# A helical minibinder against a bacterial DUF3795 domain-containing protein

The starting design was a 94-residue minibinder that laid its first two helices across a largely helical face of the target, a bacterial DUF3795 domain-containing protein.

Target sequence: MDYIRMTAPCGLPCFACYLYLANEDPDMRALVSKELGIPPEKAVCKGCRDEGGKCSHLPMNCRVYPCADRRGISFCCDCPEFPCDFLQPYADNAKLWHNTKVFNLCLIKKMGLEHWAKTKAERVLRAYSCEKWRL

Starting design: SRERLRHLAEDFLAVFFNLARARLSRSDGAEAGEAKRLADDLEDFEIVAEVLAKSNRRLRDFVRRFRYRIRRMIRSGKSREAAIEYLIQWVFDD

Binder V15 rested on target T100, F103 and Y128, while binder I47, V48, V51 and L52 covered the area around target C106 and L107. Salt bridges flanked this core, joining binder R4, D41, D44 and E50 to target D85, R123, K120 and K110, respectively. All structures, and the effect of every substitution, were inferred by computation rather than measured. Each trial modified the best design so far, called the template.

## The hydrophobic core and the flank of helix 1

In trial 1, with V15I and L52F, the binder's predicted hold on the target loosened. Both substitutions enlarged side chains already touching the target, L52 at target P83 and C106. Crowding was plausible, but the variant could not be placed reliably.

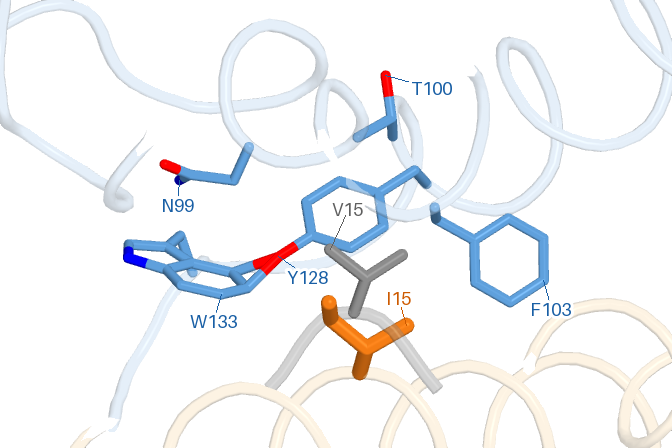
V15I overlaid on the earlier pose near target T100, F103 and Y128, with the old side chain gray, the new one orange and target residues blue. Throughout, dashed lines are the polar contacts of just the one model drawn; some don't hold up in repeat predictions, and the text doesn't count them.

The R21E and V51F variant of trial 2 was predicted to lose affinity. Reversing the charge of binder R21 might have relieved repulsion from target R134, whereas phenylalanine added bulk where V51 had met target C106. No dependable pose emerged to test either idea.

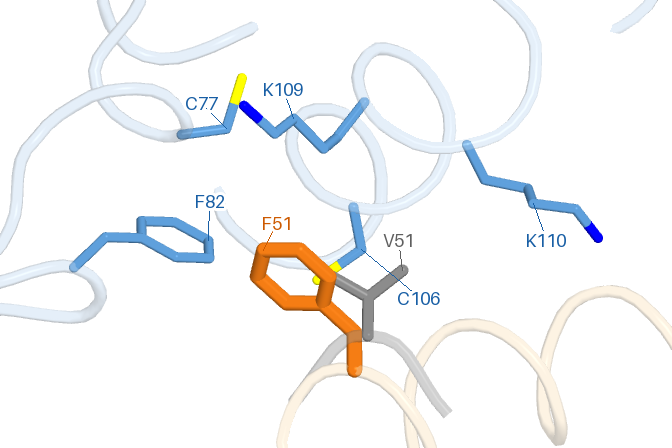
V51F near target F82, C106, K109 and K110.

Modelled binding went down in trial 3 with A14D, L38V and L52A. Binder A14 had touched target W133, L52 had lain in the core, and L38 had no lasting target contact. The new arrangement was too uncertain to explain the loss.

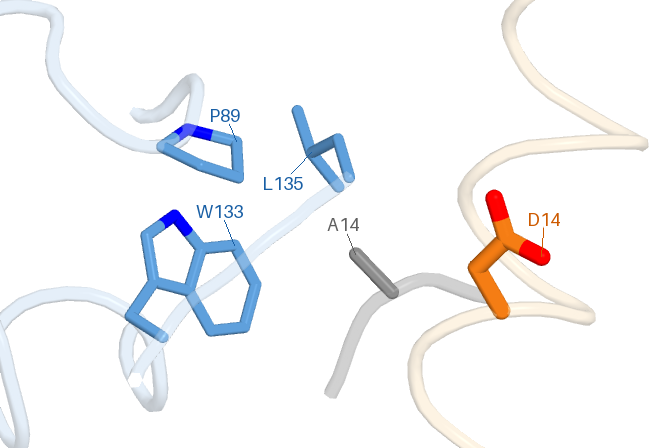
A14D overlaid on the earlier pose near target P89, W133 and L135.

In trial 4, the model indicated that D11A, A14D and R80K strengthened the interface. Binder D14 traded alanine's contact with target W133 for hydrogen bonds to target N99 and Y128, both suitable donors for a carboxylate. Binder A11 still touched target P89, and position 80 stayed off the interface. Since A14D had also appeared in a weaker variant, its value may have depended on its partners, perhaps on removing the neighbouring charge of D11. All three substitutions entered the template.

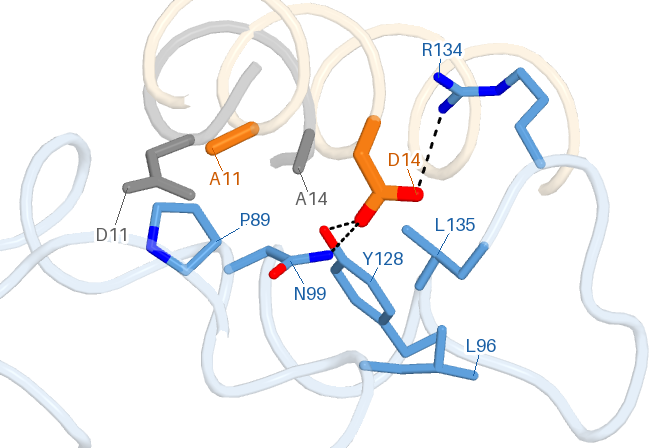
A14D and D11A near target P89, N99 and Y128, with the old binder overlaid on the new pose.

In the I84S and F92V variant of trial 5, the computed association was about as strong as in the template. Neither helix 4 position engaged the target steadily before or after, and the substitutions were not retained.

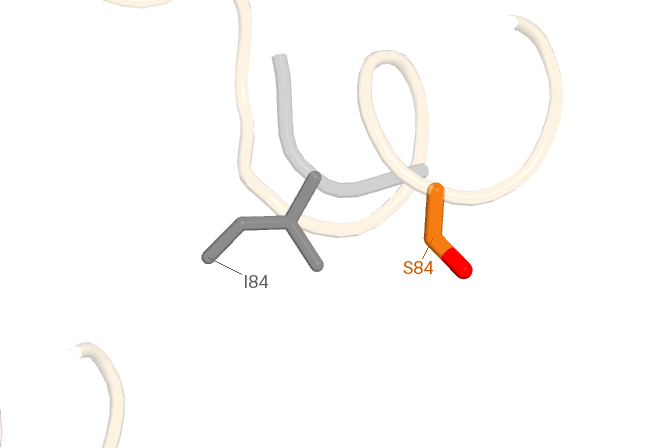
I84S, with the old binder overlaid on the new pose and no target residue close enough to draw.

Following E50K and L52F in trial 6, the target was expected to be bound less well. Binder position 50 lost its salt bridge to target K110, and although F52 reached target V102, binder D44 and F45 left target F103. Either the charge reversal or the larger ring could have been responsible.

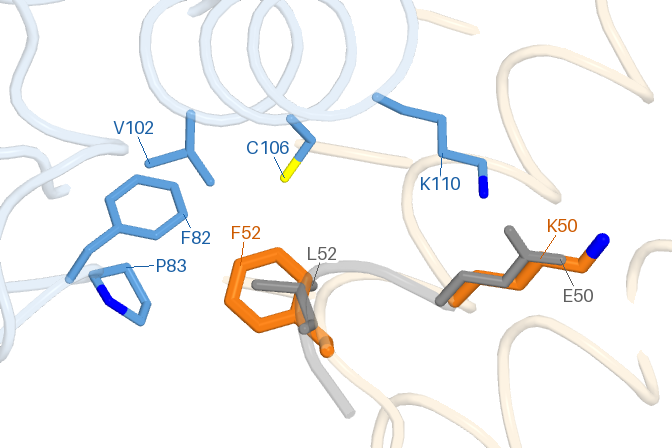
L52F and E50K near target P83, V102, C106 and K110.

## The target's 82–89 loop and the adjoining helix

With H7R and V48A in trial 7, the predicted hold tightened, and both were carried forward. Binder R7 only grazed target Q88, to which histidine had hydrogen-bonded, but binder R4 gained a backbone hydrogen bond there. Binder A48 kept target F103 and exchanged target C106 for L107. The smaller side chain may have let the helices settle differently, although neither substitution was tested alone.

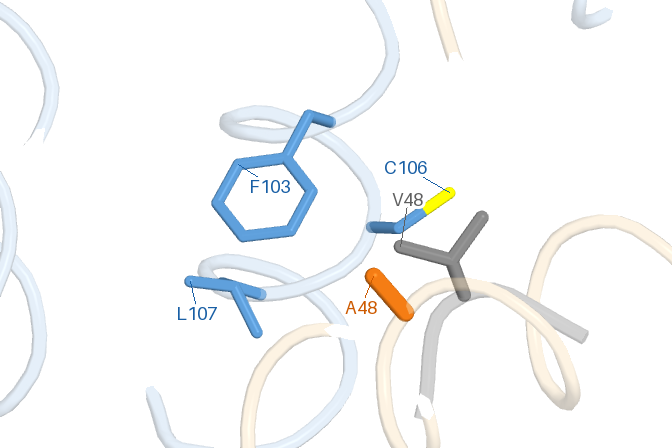
V48A beside target F103, C106 and L107.

The R4K and L52Y variant of trial 8 lost predicted affinity. Binder K4 preserved the salt bridge to target D85 but not the backbone hydrogen bond to target Q88. Binder Y52 reached target V102, as phenylalanine had, again suggesting that extra bulk there was unhelpful.

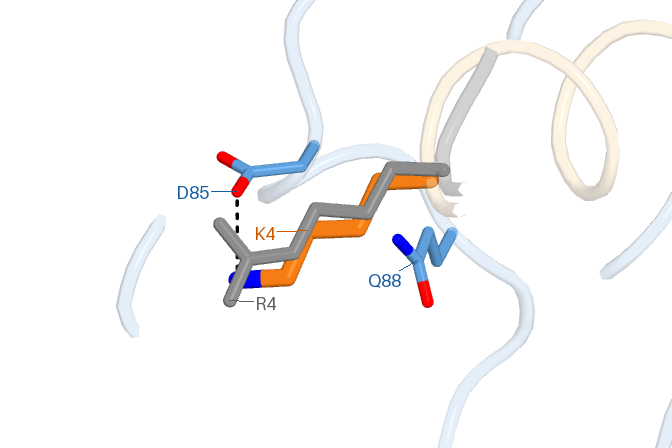
R4K beside target D85 and Q88.

Computed binding fell sharply in trial 9 with R4E and L19P, and no reliable pose was found. Glutamate would be expected to repel target D85, the former partner of binder R4. Proline, replacing a leucine that touched target A127, may also have distorted helix 1.

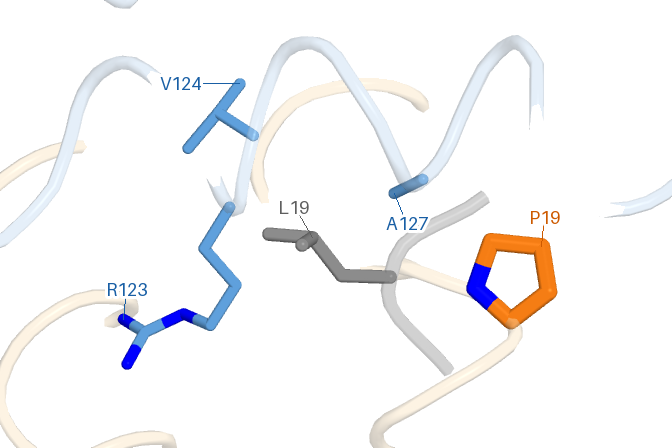
L19P overlaid on the earlier pose near target R123, V124 and A127.

According to the model, L8K and D41N greatly weakened the interface in trial 10. Binder L8 had nestled against target P83, L87 and Q88; lysine instead bonded to the backbone of target P83 and paired with target D85. Binder N41 reduced a salt bridge with target R123 to a hydrogen bond. That loss, or the cost of placing a charge in a largely nonpolar site, probably outweighed the new polar contacts.

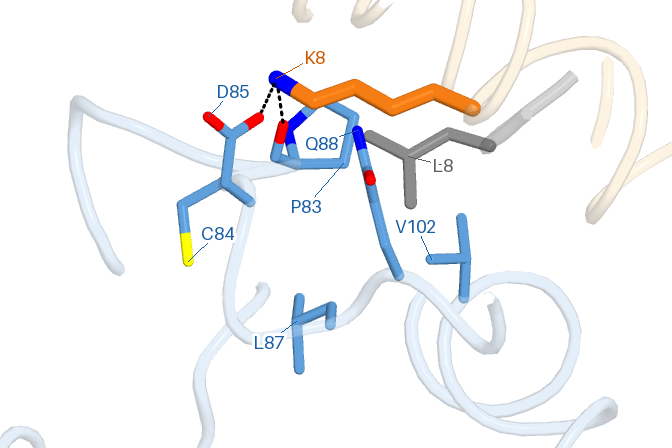
L8K among target P83, C84, D85, L87 and Q88.

In the R4M and A48D variant of trial 11, the predicted association was far weaker than in the template. Methionine could not form a salt bridge with target D85, and aspartate brought charge to a position that had faced target F103 and L107. Without a trustworthy pose, both explanations remained tentative.

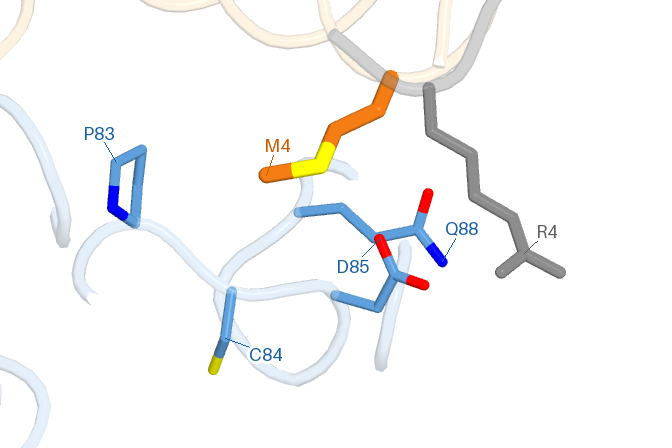
R4M near target P83, C84, D85 and Q88.

Following L8V and R21A in trial 12, the target was predicted to be bound far better, and this variant became the template. Binder V8 kept target P83 but exchanged target L87 and Q88 for V102, while binder V15 gained target N99. Position 21 had no steady partner in either form. A closer fit of the compact valine was plausible, though removing the arginine may also have helped.

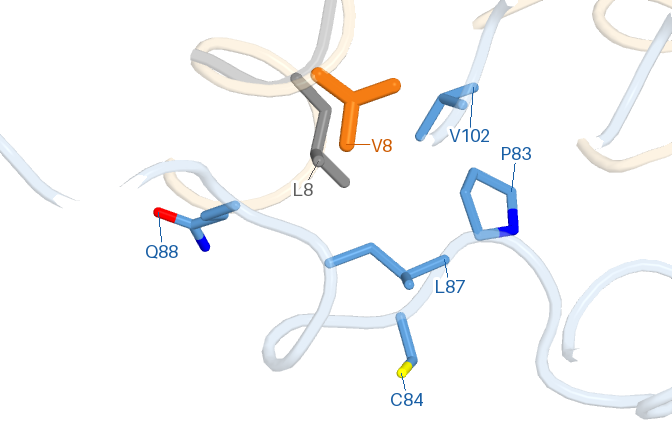
L8V among target P83, L87, Q88 and V102.

## The surfaces around target C106 and Y128

With R37Y, V51R and S55G in trial 13, the modelled hold loosened. Binder positions 37 and 55 lost target R123 and F82, respectively. Binder R51 still touched target C106 and reached the backbone of target C77, but binder D14 lost its hydrogen bond to target N99, suggesting that changes on helix 2 had disturbed helix 1.

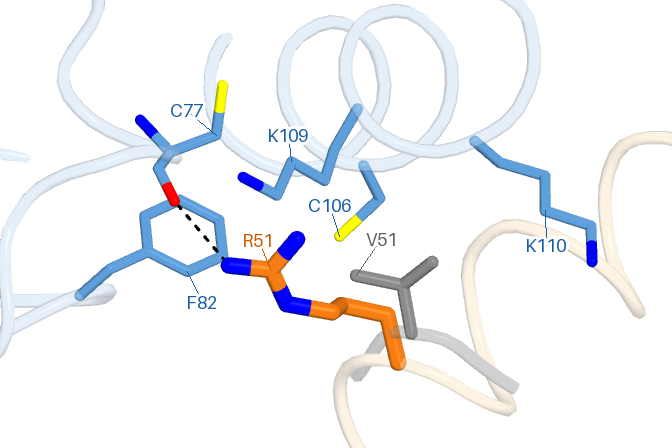
V51R near target C77, C106 and K109.

The N18A, L52A and S55E variant of trial 14 was expected to lose affinity. Binder A18 retained target Y128 and added A127, but binder A52 scarcely reached target C106 and E55 left target F82. Thinner packing may have contributed, as binder A11 and V15 also withdrew from target N99.

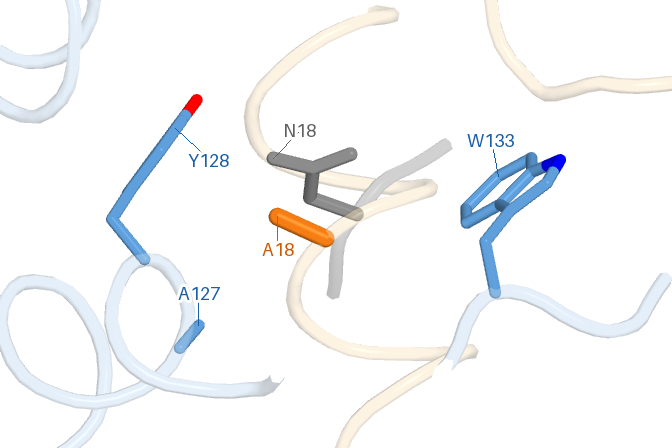
N18A near target A127, Y128 and W133.

Predicted binding stayed about level in trial 15 with R23S and L52A, which were not adopted. Binder S23 gained a hydrogen bond to target R123, while A52 largely gave up target C106. Leucine at position 52 thus seemed dispensable, unless the new bond offset its loss.

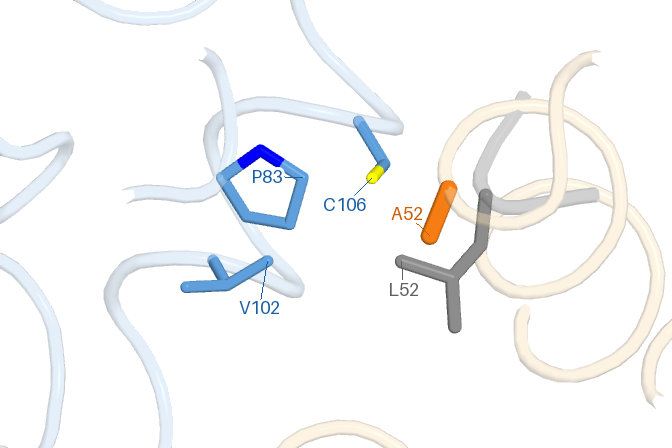
L52A near target P83, V102 and C106.

In trial 16, the model found that N18A and V51I weakened the interface severely. Binder A18 added target E131, and I51 spread from target C106 to K109 and K110, yet the bond from binder D14 to target N99 disappeared. Even one extra carbon at position 51 may have displaced the binder.

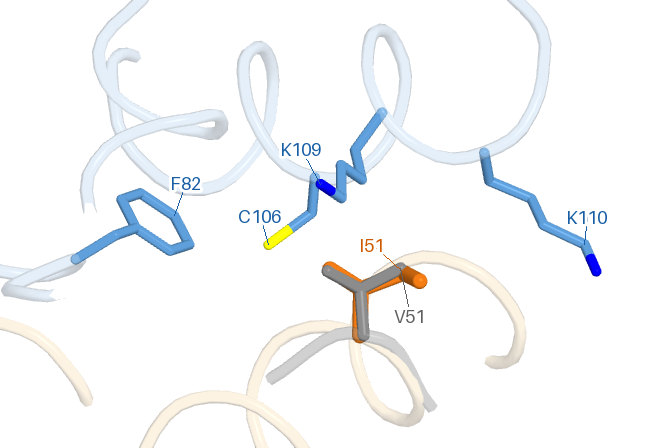
V51I beside target F82, C106, K109 and K110.

In the N18A and A22S variant of trial 17, the computed association was weaker than in the template. Binder A18 again touched target Y128 and E131, while S22 merely brushed target A127. Binder D14 gained a salt bridge to target K132 but lost its bond to target N99. All three N18A variants had fared poorly, implicating that substitution without isolating it.

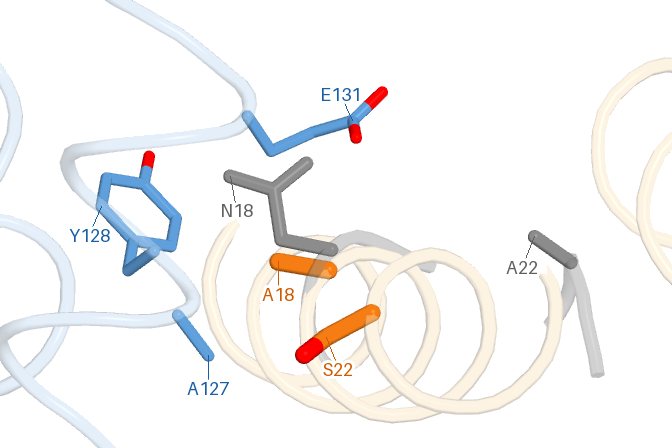
N18A and A22S near target A127, Y128 and E131.

Following D14I and L19F in trial 18, the target was predicted to be bound less well. Binder F19 extended from target V124 to R123 and A127, but I14 could not hydrogen-bond to target N99 or Y128. The added nonpolar contact apparently did not replace those bonds.

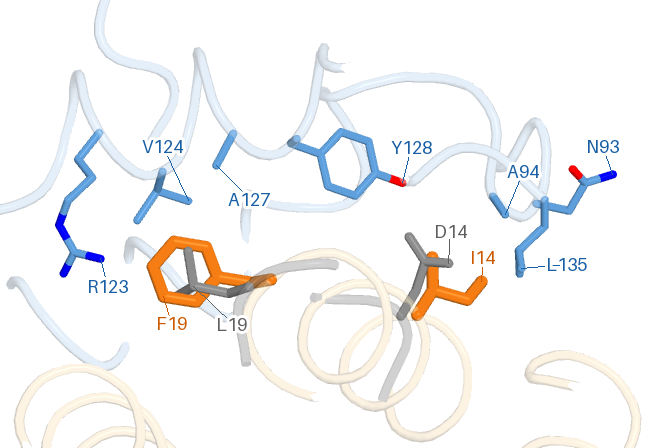
D14I and L19F near target R123, V124, A127, Y128 and L135.

With V15T and A32P in trial 19, the predicted hold was essentially unchanged, and the template was kept. Binder T15, similar in shape to valine, stayed on target T100 and F103, lost packing on target Y128 and hydrogen-bonded to the backbone of target N99. Binder position 32 remained outside the interface.

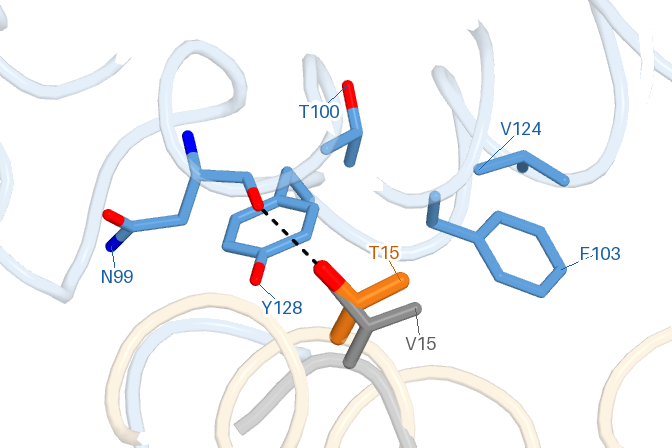
V15T among target N99, T100, F103 and Y128.

## The interface as a whole

The best design came from trial 12 and carried H7R, L8V, D11A, A14D, R21A, V48A and R80K. Its interface was confidently modelled, and it was predicted to bind far better than the starting design.

Final design: SRERLRRVAEAFLDVFFNLAAARLSRSDGAEAGEAKRLADDLEDFEIAAEVLAKSNRRLRDFVRRFRYRIRRMIRSGKSKEAAIEYLIQWVFDD

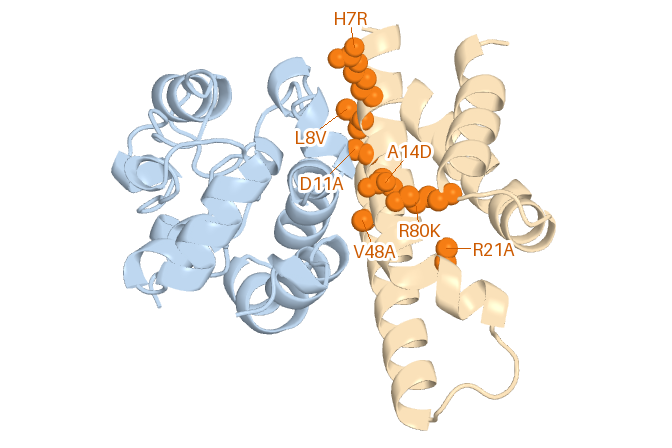
The final complex, with the target pale blue, the binder pale orange and side chains that differ from the start as orange spheres.

The predictions favoured compact, uncharged binder residues at the centre: V8 against target P83 and V102, A11 against target N99, valine or threonine at 15 against target T100 and F103, A48 against target F103, and V51 against target C106. Around them, they favoured polar anchors, notably binder D14 bonded to target N99 and Y128, with binder N18 alongside. The best designs also kept binder R4 beside target D85, and binder D41 and D44 paired with target R123 and K120.

Because substitutions were always combined, the warnings were less certain for any single position. The predictions argued against charge at binder positions 8 and 48, larger residues at 51, aromatic rings at 52, proline at 19 and the loss of hydrogen bonding at 14. New contacts alone were a poor guide, since several variants gained them while losing predicted affinity.